Client: The target is a cation transporter dimerization domain-containing protein from Bacillota.

Target sequence: MVKKIKDLVKEEDPVIGVYDLALFNYGPNRYYCSLHVELPDHMDVDEVDKLTRKIQYKIYKKTGIILIALGVYSYNTRDKEAGEIRRTIERKIMNHDWALQVHGFYIDKNNKSIRFDVILSFDVERDEALKIIEEEISKLYPDYKIQIVPDIDL

Starting binder sequence: RREKVVFVDPNGRSYFFTPEGVELLKEMAKEKGGSVSLKPSPKGYEVPEVSSDDDDDDDDDEFFLSFLRFFSQ

Structure prediction before any mutation:
């Protein structure tokens, strides 16, 4: 079911990625989901709301499950420098065998902040892994505040 | 036309609630002795707020984030 919903949502333009899917039942015949989508950073609130309603309709028609919320990760389509920062960080982190996935990048060049989610192997101590990653990224981008969120992908 | 409902977390991430999601959010808040209200904003959408005895904004954010993640298996 998780894979089916992710595949349905990935079919929609301009969805780039689908993460953090949550499924639950809240009473008889009350099945709900929430998820995050990665979208181009040029989309405005009206465009994202319209897409949310379209995705809800599609999920419901195919599965009977009701989408309750759509979380948005912005993909830096218009900022080449931010795109390079994202790719560099992704490569650096994914070199570690205990780093399973990176997503949810938010890069603000004006405020000098970088935020992303990381999925870590259960075999690694979380605080130690996060410290390693933070030191590596801070060495590459010393002017930036780094926020790393350990997360679980469904 | 229904108004757009968007929650923005402390990290700047946006969560677009469907009407069914808003109703469920209200139902779950009520079960915990609270409520959810929608406040207009200048950005063209309504912002959900949790009413409780505690006025700490961090608690409000944890409520919405835990709501969105509570159902992860």

Consultant: All structures and binding changes discussed here are computed predictions, not experimental observations.

Client: Is combining Ser14Ala, Leu68Thr and Phe71Leu in the binder predicted to be beneficial, detrimental or neutral?

Consultant: Neutral, so the starting sequence remains the working design. Ala14 keeps the backbone hydrogen bond with target Val72, which needs no serine hydroxyl. Thr68 loses a backbone hydrogen bond to target Ser34. Position 71 moves from target Phe24 to Ser34 and Ile68, while binder Phe70 takes over the Phe24 contact, perhaps compensating.

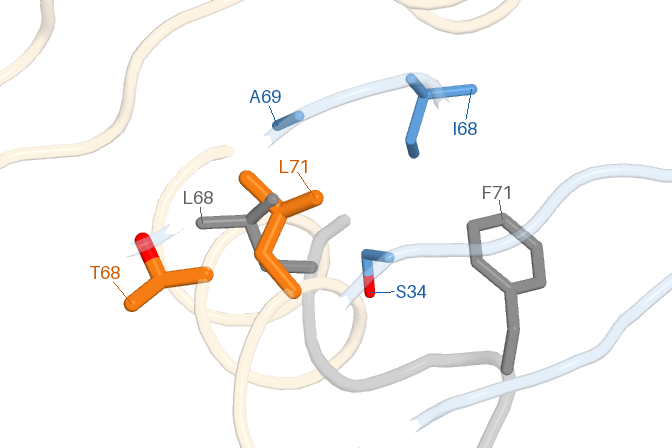
Phe71Leu and Leu68Thr near target Ser34, Ile68 and Ala69, with the old binder overlaid on the new pose, old side chains gray, new ones orange and target residues blue. Each close-up shows one of several predicted models, with close polar atoms joined by dashes; a bond that most other predictions lack is treated as absent in the text.

Client: Does the variant with Ser14Pro, Phe70Gly and Phe71Arg bind less well than the working design?

Consultant: No, it is predicted to bind better and becomes the working design. Pro14 preserves the backbone bond with target Val72. Gly70 only grazes target Phe24, and Arg71 gives up the old phenylalanine's packing there. These contacts do not explain the gain. Proline may stiffen the binding strand, but its effect cannot be separated from the others.

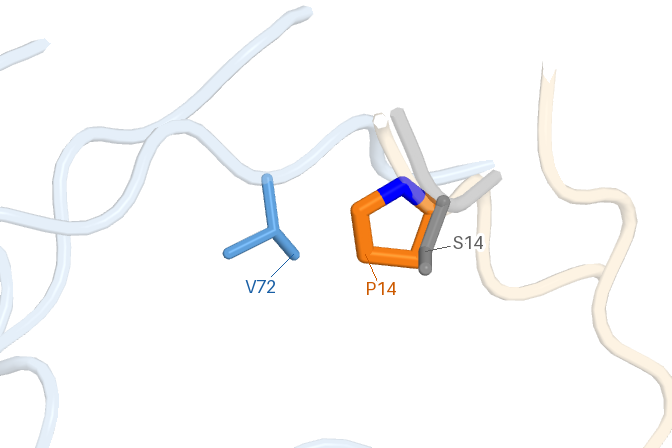
Ser14Pro beside target Val72.

Client: Is the variant with Glu3Val, Asp9Asn and Leu24Pro a stronger binder?

Consultant: No, it is predicted to be far weaker, with no reliable placement on the target. In the working design, Glu3 and Asp9 make little or no target contact, while Leu24, in the first helix, rests against target Tyr26 and Tyr32. Proline lacks the backbone hydrogen that a helix uses for bonding, so a disrupted helix is a plausible cause.

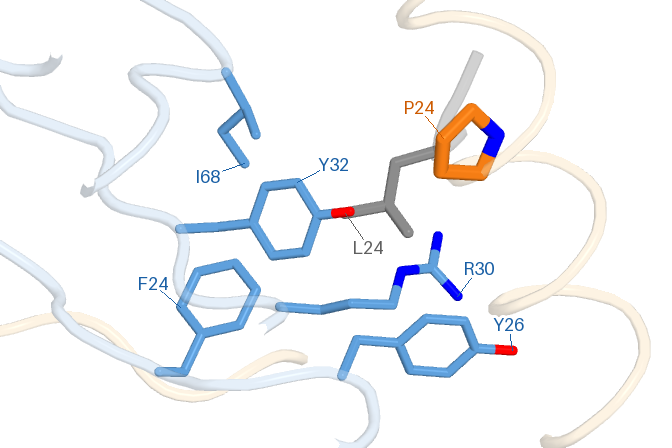
Leu24Pro overlaid on the earlier pose, near target Phe24, Tyr26 and Tyr32.

Client: Which label fits Thr18Ile with Arg69Met: beneficial, detrimental or neutral?

Consultant: Strongly detrimental, by prediction. Binder Thr18, in the loop after the binding strand, hydrogen-bonds to target Gln56 and the backbone of Leu67 and Ile68. Isoleucine keeps the packing and the backbone-to-backbone bond, and even reaches target Thr52, but has no hydroxyl for the other bonds. That seems the likelier cost, since position 69 just brushes target Ala22 either way.

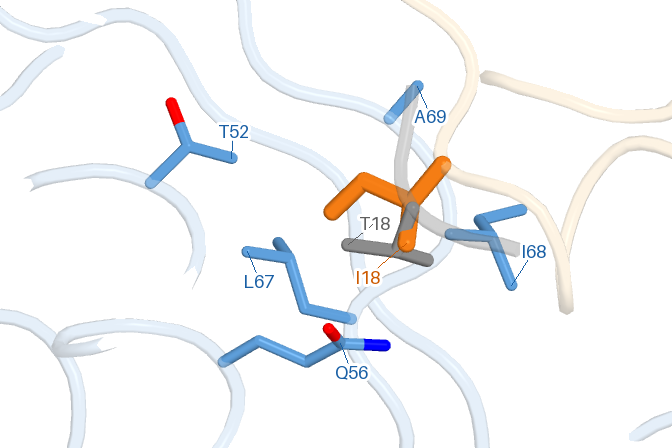
Thr18Ile among target Thr52, Gln56, Leu67 and Ile68.

Client: Does the variant with Phe16Leu, Thr18Ser and Arg71Tyr bind less well?

Consultant: Yes, much less well in the model. On the binding strand, Phe16 lies against target Val45, Val48, Asp49, Thr52 and Val72, whereas the smaller leucine reaches only Val48 and Asp49. Ser18 keeps threonine's hydrogen bonds but loses its packing against target Gln56 and Leu67. Position 71 stays unengaged. The result suggests that hydrogen bonds need well-fitted side chains around them.

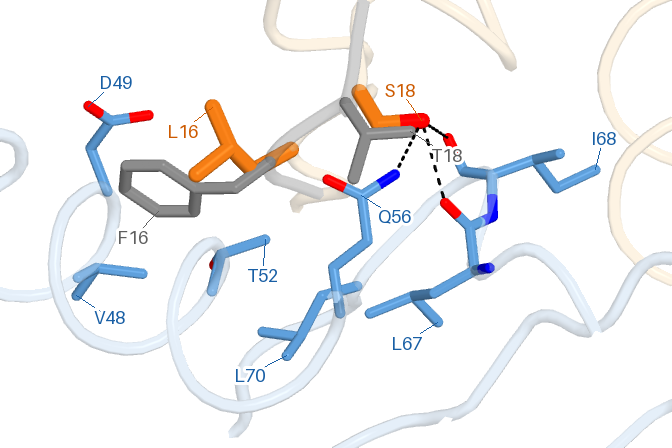
Phe16Leu and Thr18Ser with target Val48, Asp49, Gln56 and Ile68.

Client: Do Pro14Leu, Tyr15Gln and Tyr45Ile make a stronger binder?

Consultant: No, predicted binding is far weaker, and no trustworthy complex emerges. In the working design, Pro14 pairs with target Val72, Tyr15 hydrogen-bonds to target His36 and lies against it and Gly71, and Tyr45 covers target Val45. Removing the aromatic rings could strip away broad packing surfaces, though no single substitution can be blamed.

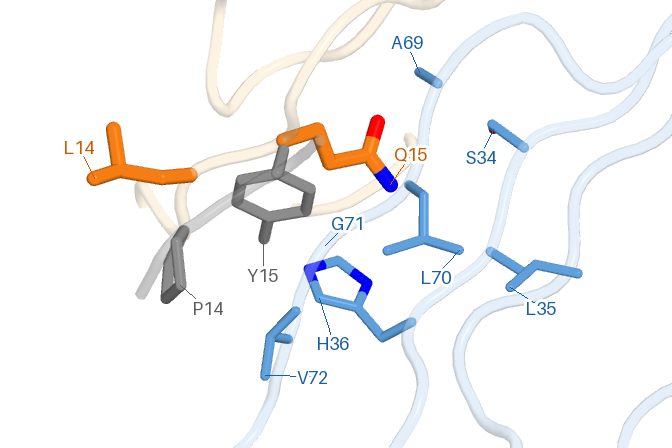
Tyr15Gln and Pro14Leu near target His36, Gly71 and Val72.

Client: Would you call Arg13Glu with Phe17Arg beneficial, detrimental or neutral?

Consultant: Severely detrimental in the prediction, leaving the binding arrangement uncertain. Binder Arg13 normally touches target Tyr73, bonds to the Gly104 backbone and forms a salt bridge with Asp117, despite nearby Arg115. Binder Phe17 covers target Ala69. Glutamate may be repelled by that aspartate, while the new arginine would bring charge to a nonpolar contact.

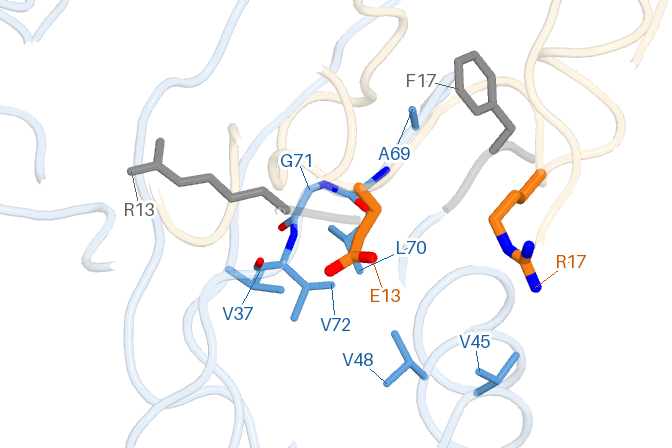
Arg13Glu and Phe17Arg overlaid on the earlier pose, with target Ala69, Leu70, Gly71 and Val72.

Client: With Glu3Pro and Ser72Leu, does the variant bind less well than the working design?

Consultant: No, computed binding improves, and both substitutions are carried forward. Each sits in a loop near an end of the binder. Pro3 drops a glancing contact with target Arg53, and Leu72 gains one with target Tyr26, where serine had no lasting contact. Such small changes leave the improvement unexplained.

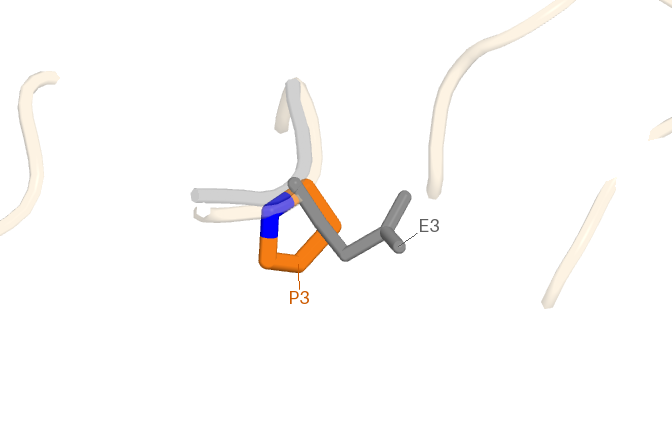
Glu3Pro, with no target residue near enough to draw.

Client: Is the variant with Lys4Glu, Leu68Phe and Gly70Asn stronger?

Consultant: No, it is expected to bind far more weakly. Binder Lys4 forms a salt bridge with target Asp46, whereas glutamate puts a negative charge near target Asp49. Phe68 trades the backbone bond to target Ser34 for packing on Ser34 and Ala69, and Asn70 only skims the target. The binder shifts, and its Phe16 loses target Val45, Asp49 and Thr52. Repulsion, added bulk or both may be responsible.

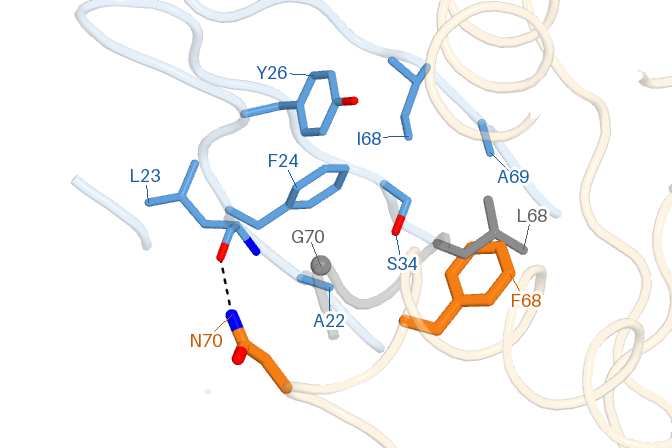
Leu68Phe and Gly70Asn near target Ala22, Phe24, Ser34 and Ala69.

Client: Choose a label for Phe16Arg with Leu68Phe: beneficial, detrimental or neutral.

Consultant: Detrimental, according to the model. Arg16 retains the backbone bond with target Leu70 but packs only against Val48 and Leu70, and its charge probably suits this largely nonpolar patch poorly. Phe68 exchanges the bond to target Ser34 for contact with target Ile68. The binder again shifts, breaking the salt bridge from its Lys4 to target Asp46. Both shifted variants carry Phe68, so it may share the blame.

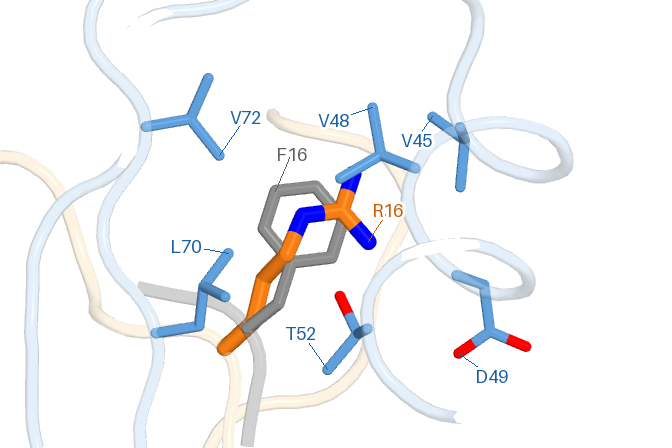
Phe16Arg with target Val45, Val48, Leu70 and Val72.

Client: Does the variant with Arg1Ser, Lys4Pro and Val5Thr bind less well?

Consultant: No, it is predicted to bind better, making it the new working design. Positions 1 and 5 have no stable target contact before or after. Pro4 still rests against target Val45 and Asp49 but gives up Asp46, so that salt bridge appears dispensable here. Proline might steady the loop, although the gain belongs to the substitutions as a group.

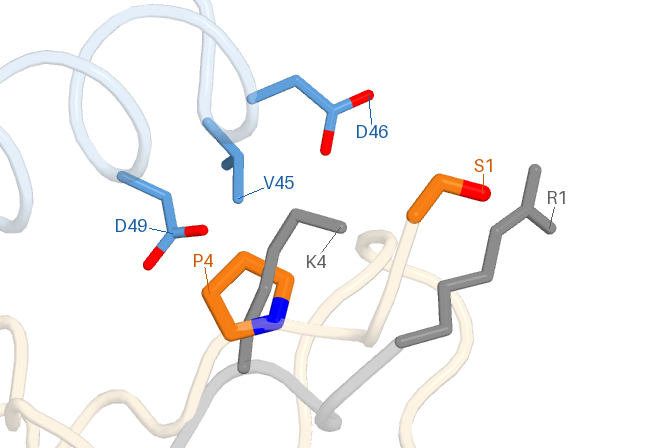
Lys4Pro and Arg1Ser with target Val45, Asp46 and Asp49.

Client: Do Arg13Leu, Phe67Tyr and Arg71His give a stronger binder?

Consultant: No, modelled binding is about the same, and the working design stays. Leu13 keeps the packing on target Tyr73 without arginine's hydrogen bond. Tyr67, in the second helix, holds target Ile68 but loses the packing and backbone bond to target Tyr26, and position 71 loses its faint touch there. These particular contacts seem inessential.

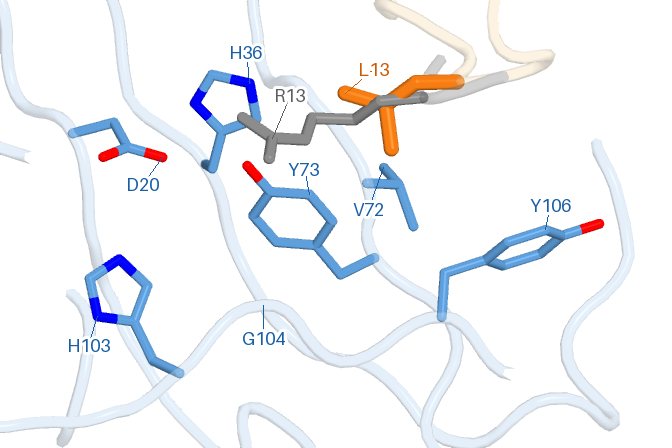
Arg13Leu near target Tyr73, Gly104 and Tyr106.

Client: Are Pro14Leu, Phe16Leu and Glu49Ala together beneficial, detrimental or neutral?

Consultant: Heavily detrimental by prediction, with no dependable bound structure. Binder Glu49 has no steady target contact to lose, but Pro14 and Phe16 pair with the backbone of target Val72 and Leu70. A looser strand and a less well-filled patch are plausible causes. Each leucine also appears in an earlier unfavorable variant, though never alone.

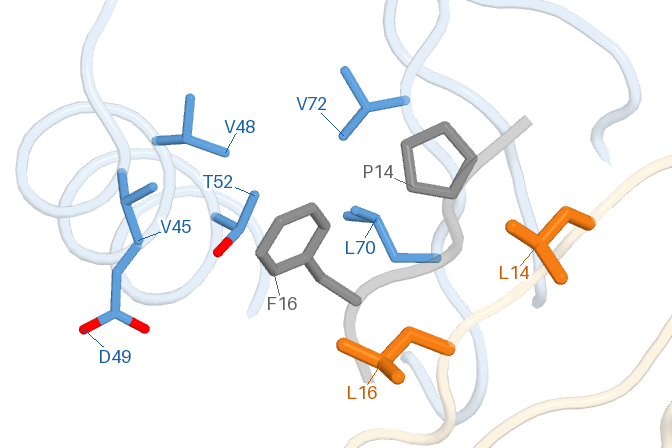
Phe16Leu and Pro14Leu near target Val48, Leu70 and Val72.

Client: Does the variant with Thr18Leu, Gly44Ile and Arg71His bind less well?

Consultant: Yes, far less well in the prediction, which cannot settle on its position. Leucine cannot reproduce threonine's side-chain bonds to target Gln56 and the neighboring backbone. Binder Gly44 lies just within reach of target Val45, so isoleucine might crowd that spot or strain the fold. Arg71His is less suspect, having appeared in a neutral variant.

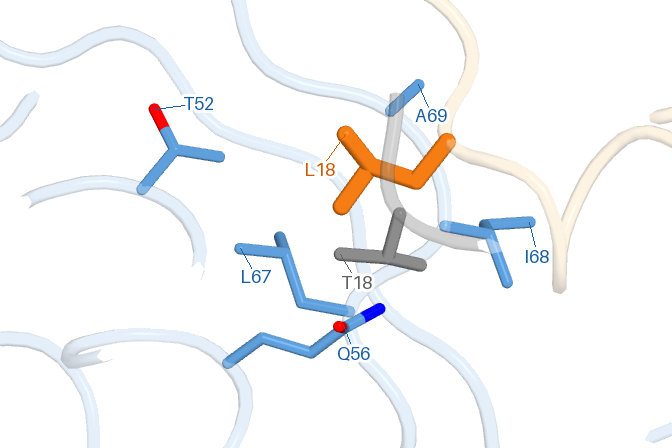
Thr18Leu among target Thr52, Gln56, Leu67 and Ile68.

Client: Is the variant with Tyr45Lys and Leu68Lys a stronger binder?

Consultant: No, it is computed to be much weaker, and its new contacts are too uncertain to read. In the working design, Tyr45 leans on target Val45 and Leu68 bonds through its backbone to target Ser34. Lysine could in principle keep a backbone bond, so the trouble may be charge beside nonpolar surfaces, or disturbed packing within the binder.

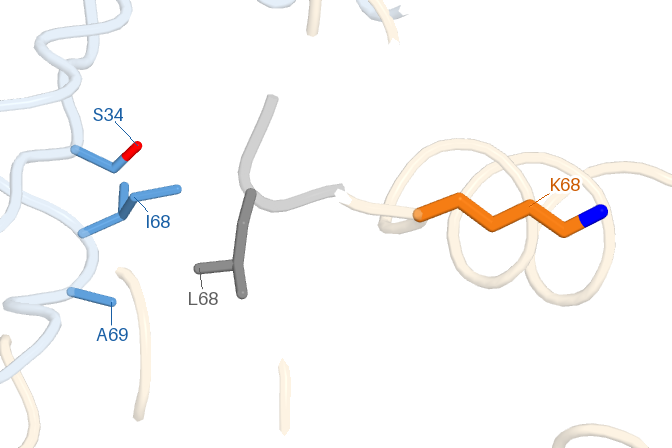
Leu68Lys overlaid on the earlier pose, near target Ser34, Ile68 and Ala69.

Client: How would you label Leu24Phe with Leu72Glu: beneficial, detrimental or neutral?

Consultant: Detrimental, with a large predicted loss. Binder Phe24 keeps leucine's contacts with target Tyr26 and Tyr32 and adds Ile68. However, binder Phe67 loses its packing on that same Ile68 and its backbone bond to Tyr26, as though the larger ring displaces it. Glu72 also loses leucine's light contact with target Tyr26, so either substitution could matter.

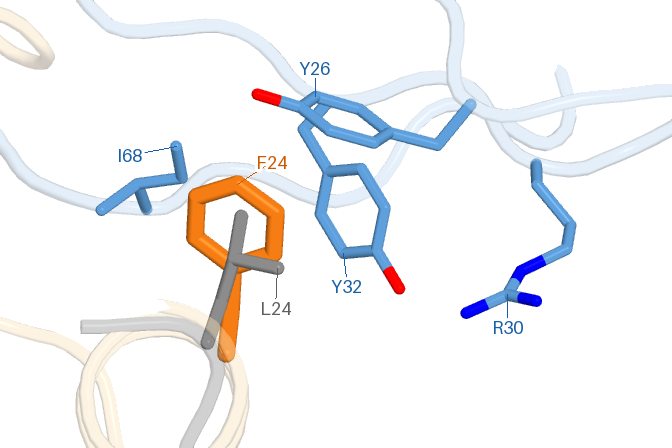
Leu24Phe with target Tyr26, Arg30, Tyr32 and Ile68.

Client: Which design comes out best overall?

Consultant: The one carrying Arg1Ser, Glu3Pro, Lys4Pro, Val5Thr, Ser14Pro, Phe70Gly, Phe71Arg and Ser72Leu. It is predicted to bind far better than the start, with a confidently modelled interface.

Final sequence: SRPPTVFVDPNGRPYFFTPEGVELLKEMAKEKGGSVSLKPSPKGYEVPEVSSDDDDDDDDDEFFLSFLRGRLQ

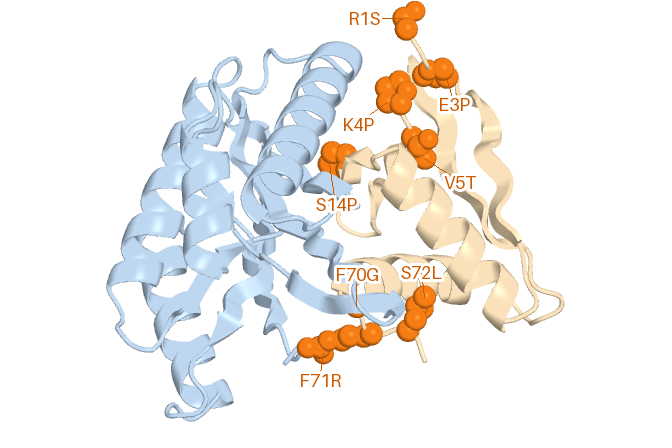
The whole final complex, with the target pale blue, the binder pale orange and side chains that differ from the start as orange spheres.

Client: What does this target want from a binder?

Consultant: The predictions favor a strand and adjoining loop in which binder positions 14, 16 and 18 pair with the backbone of target Val72, Leu70 and Ile68. Binder Phe16 supplies a large nonpolar ring for the patch around target Val48, and Thr18 supplies both a hydroxyl and a methyl group beside target Gln56. The best design also keeps aromatic Tyr15, Phe17 and Tyr45 against target His36, Ala69 and Val45, respectively, and a helical Leu24 against target Tyr26 and Tyr32.

Predicted gains leave those residues intact and come with prolines at binder positions 3, 4 and 14, alongside other changes near the chain ends. The predictions argue against shrinking or charging binder position 16, replacing Thr18, putting proline or phenylalanine at 24, glutamate at 4 or 13, positive charge at 17 or 45, or lysine or phenylalanine at 68. Because every variant combines substitutions, each of these preferences remains an inference.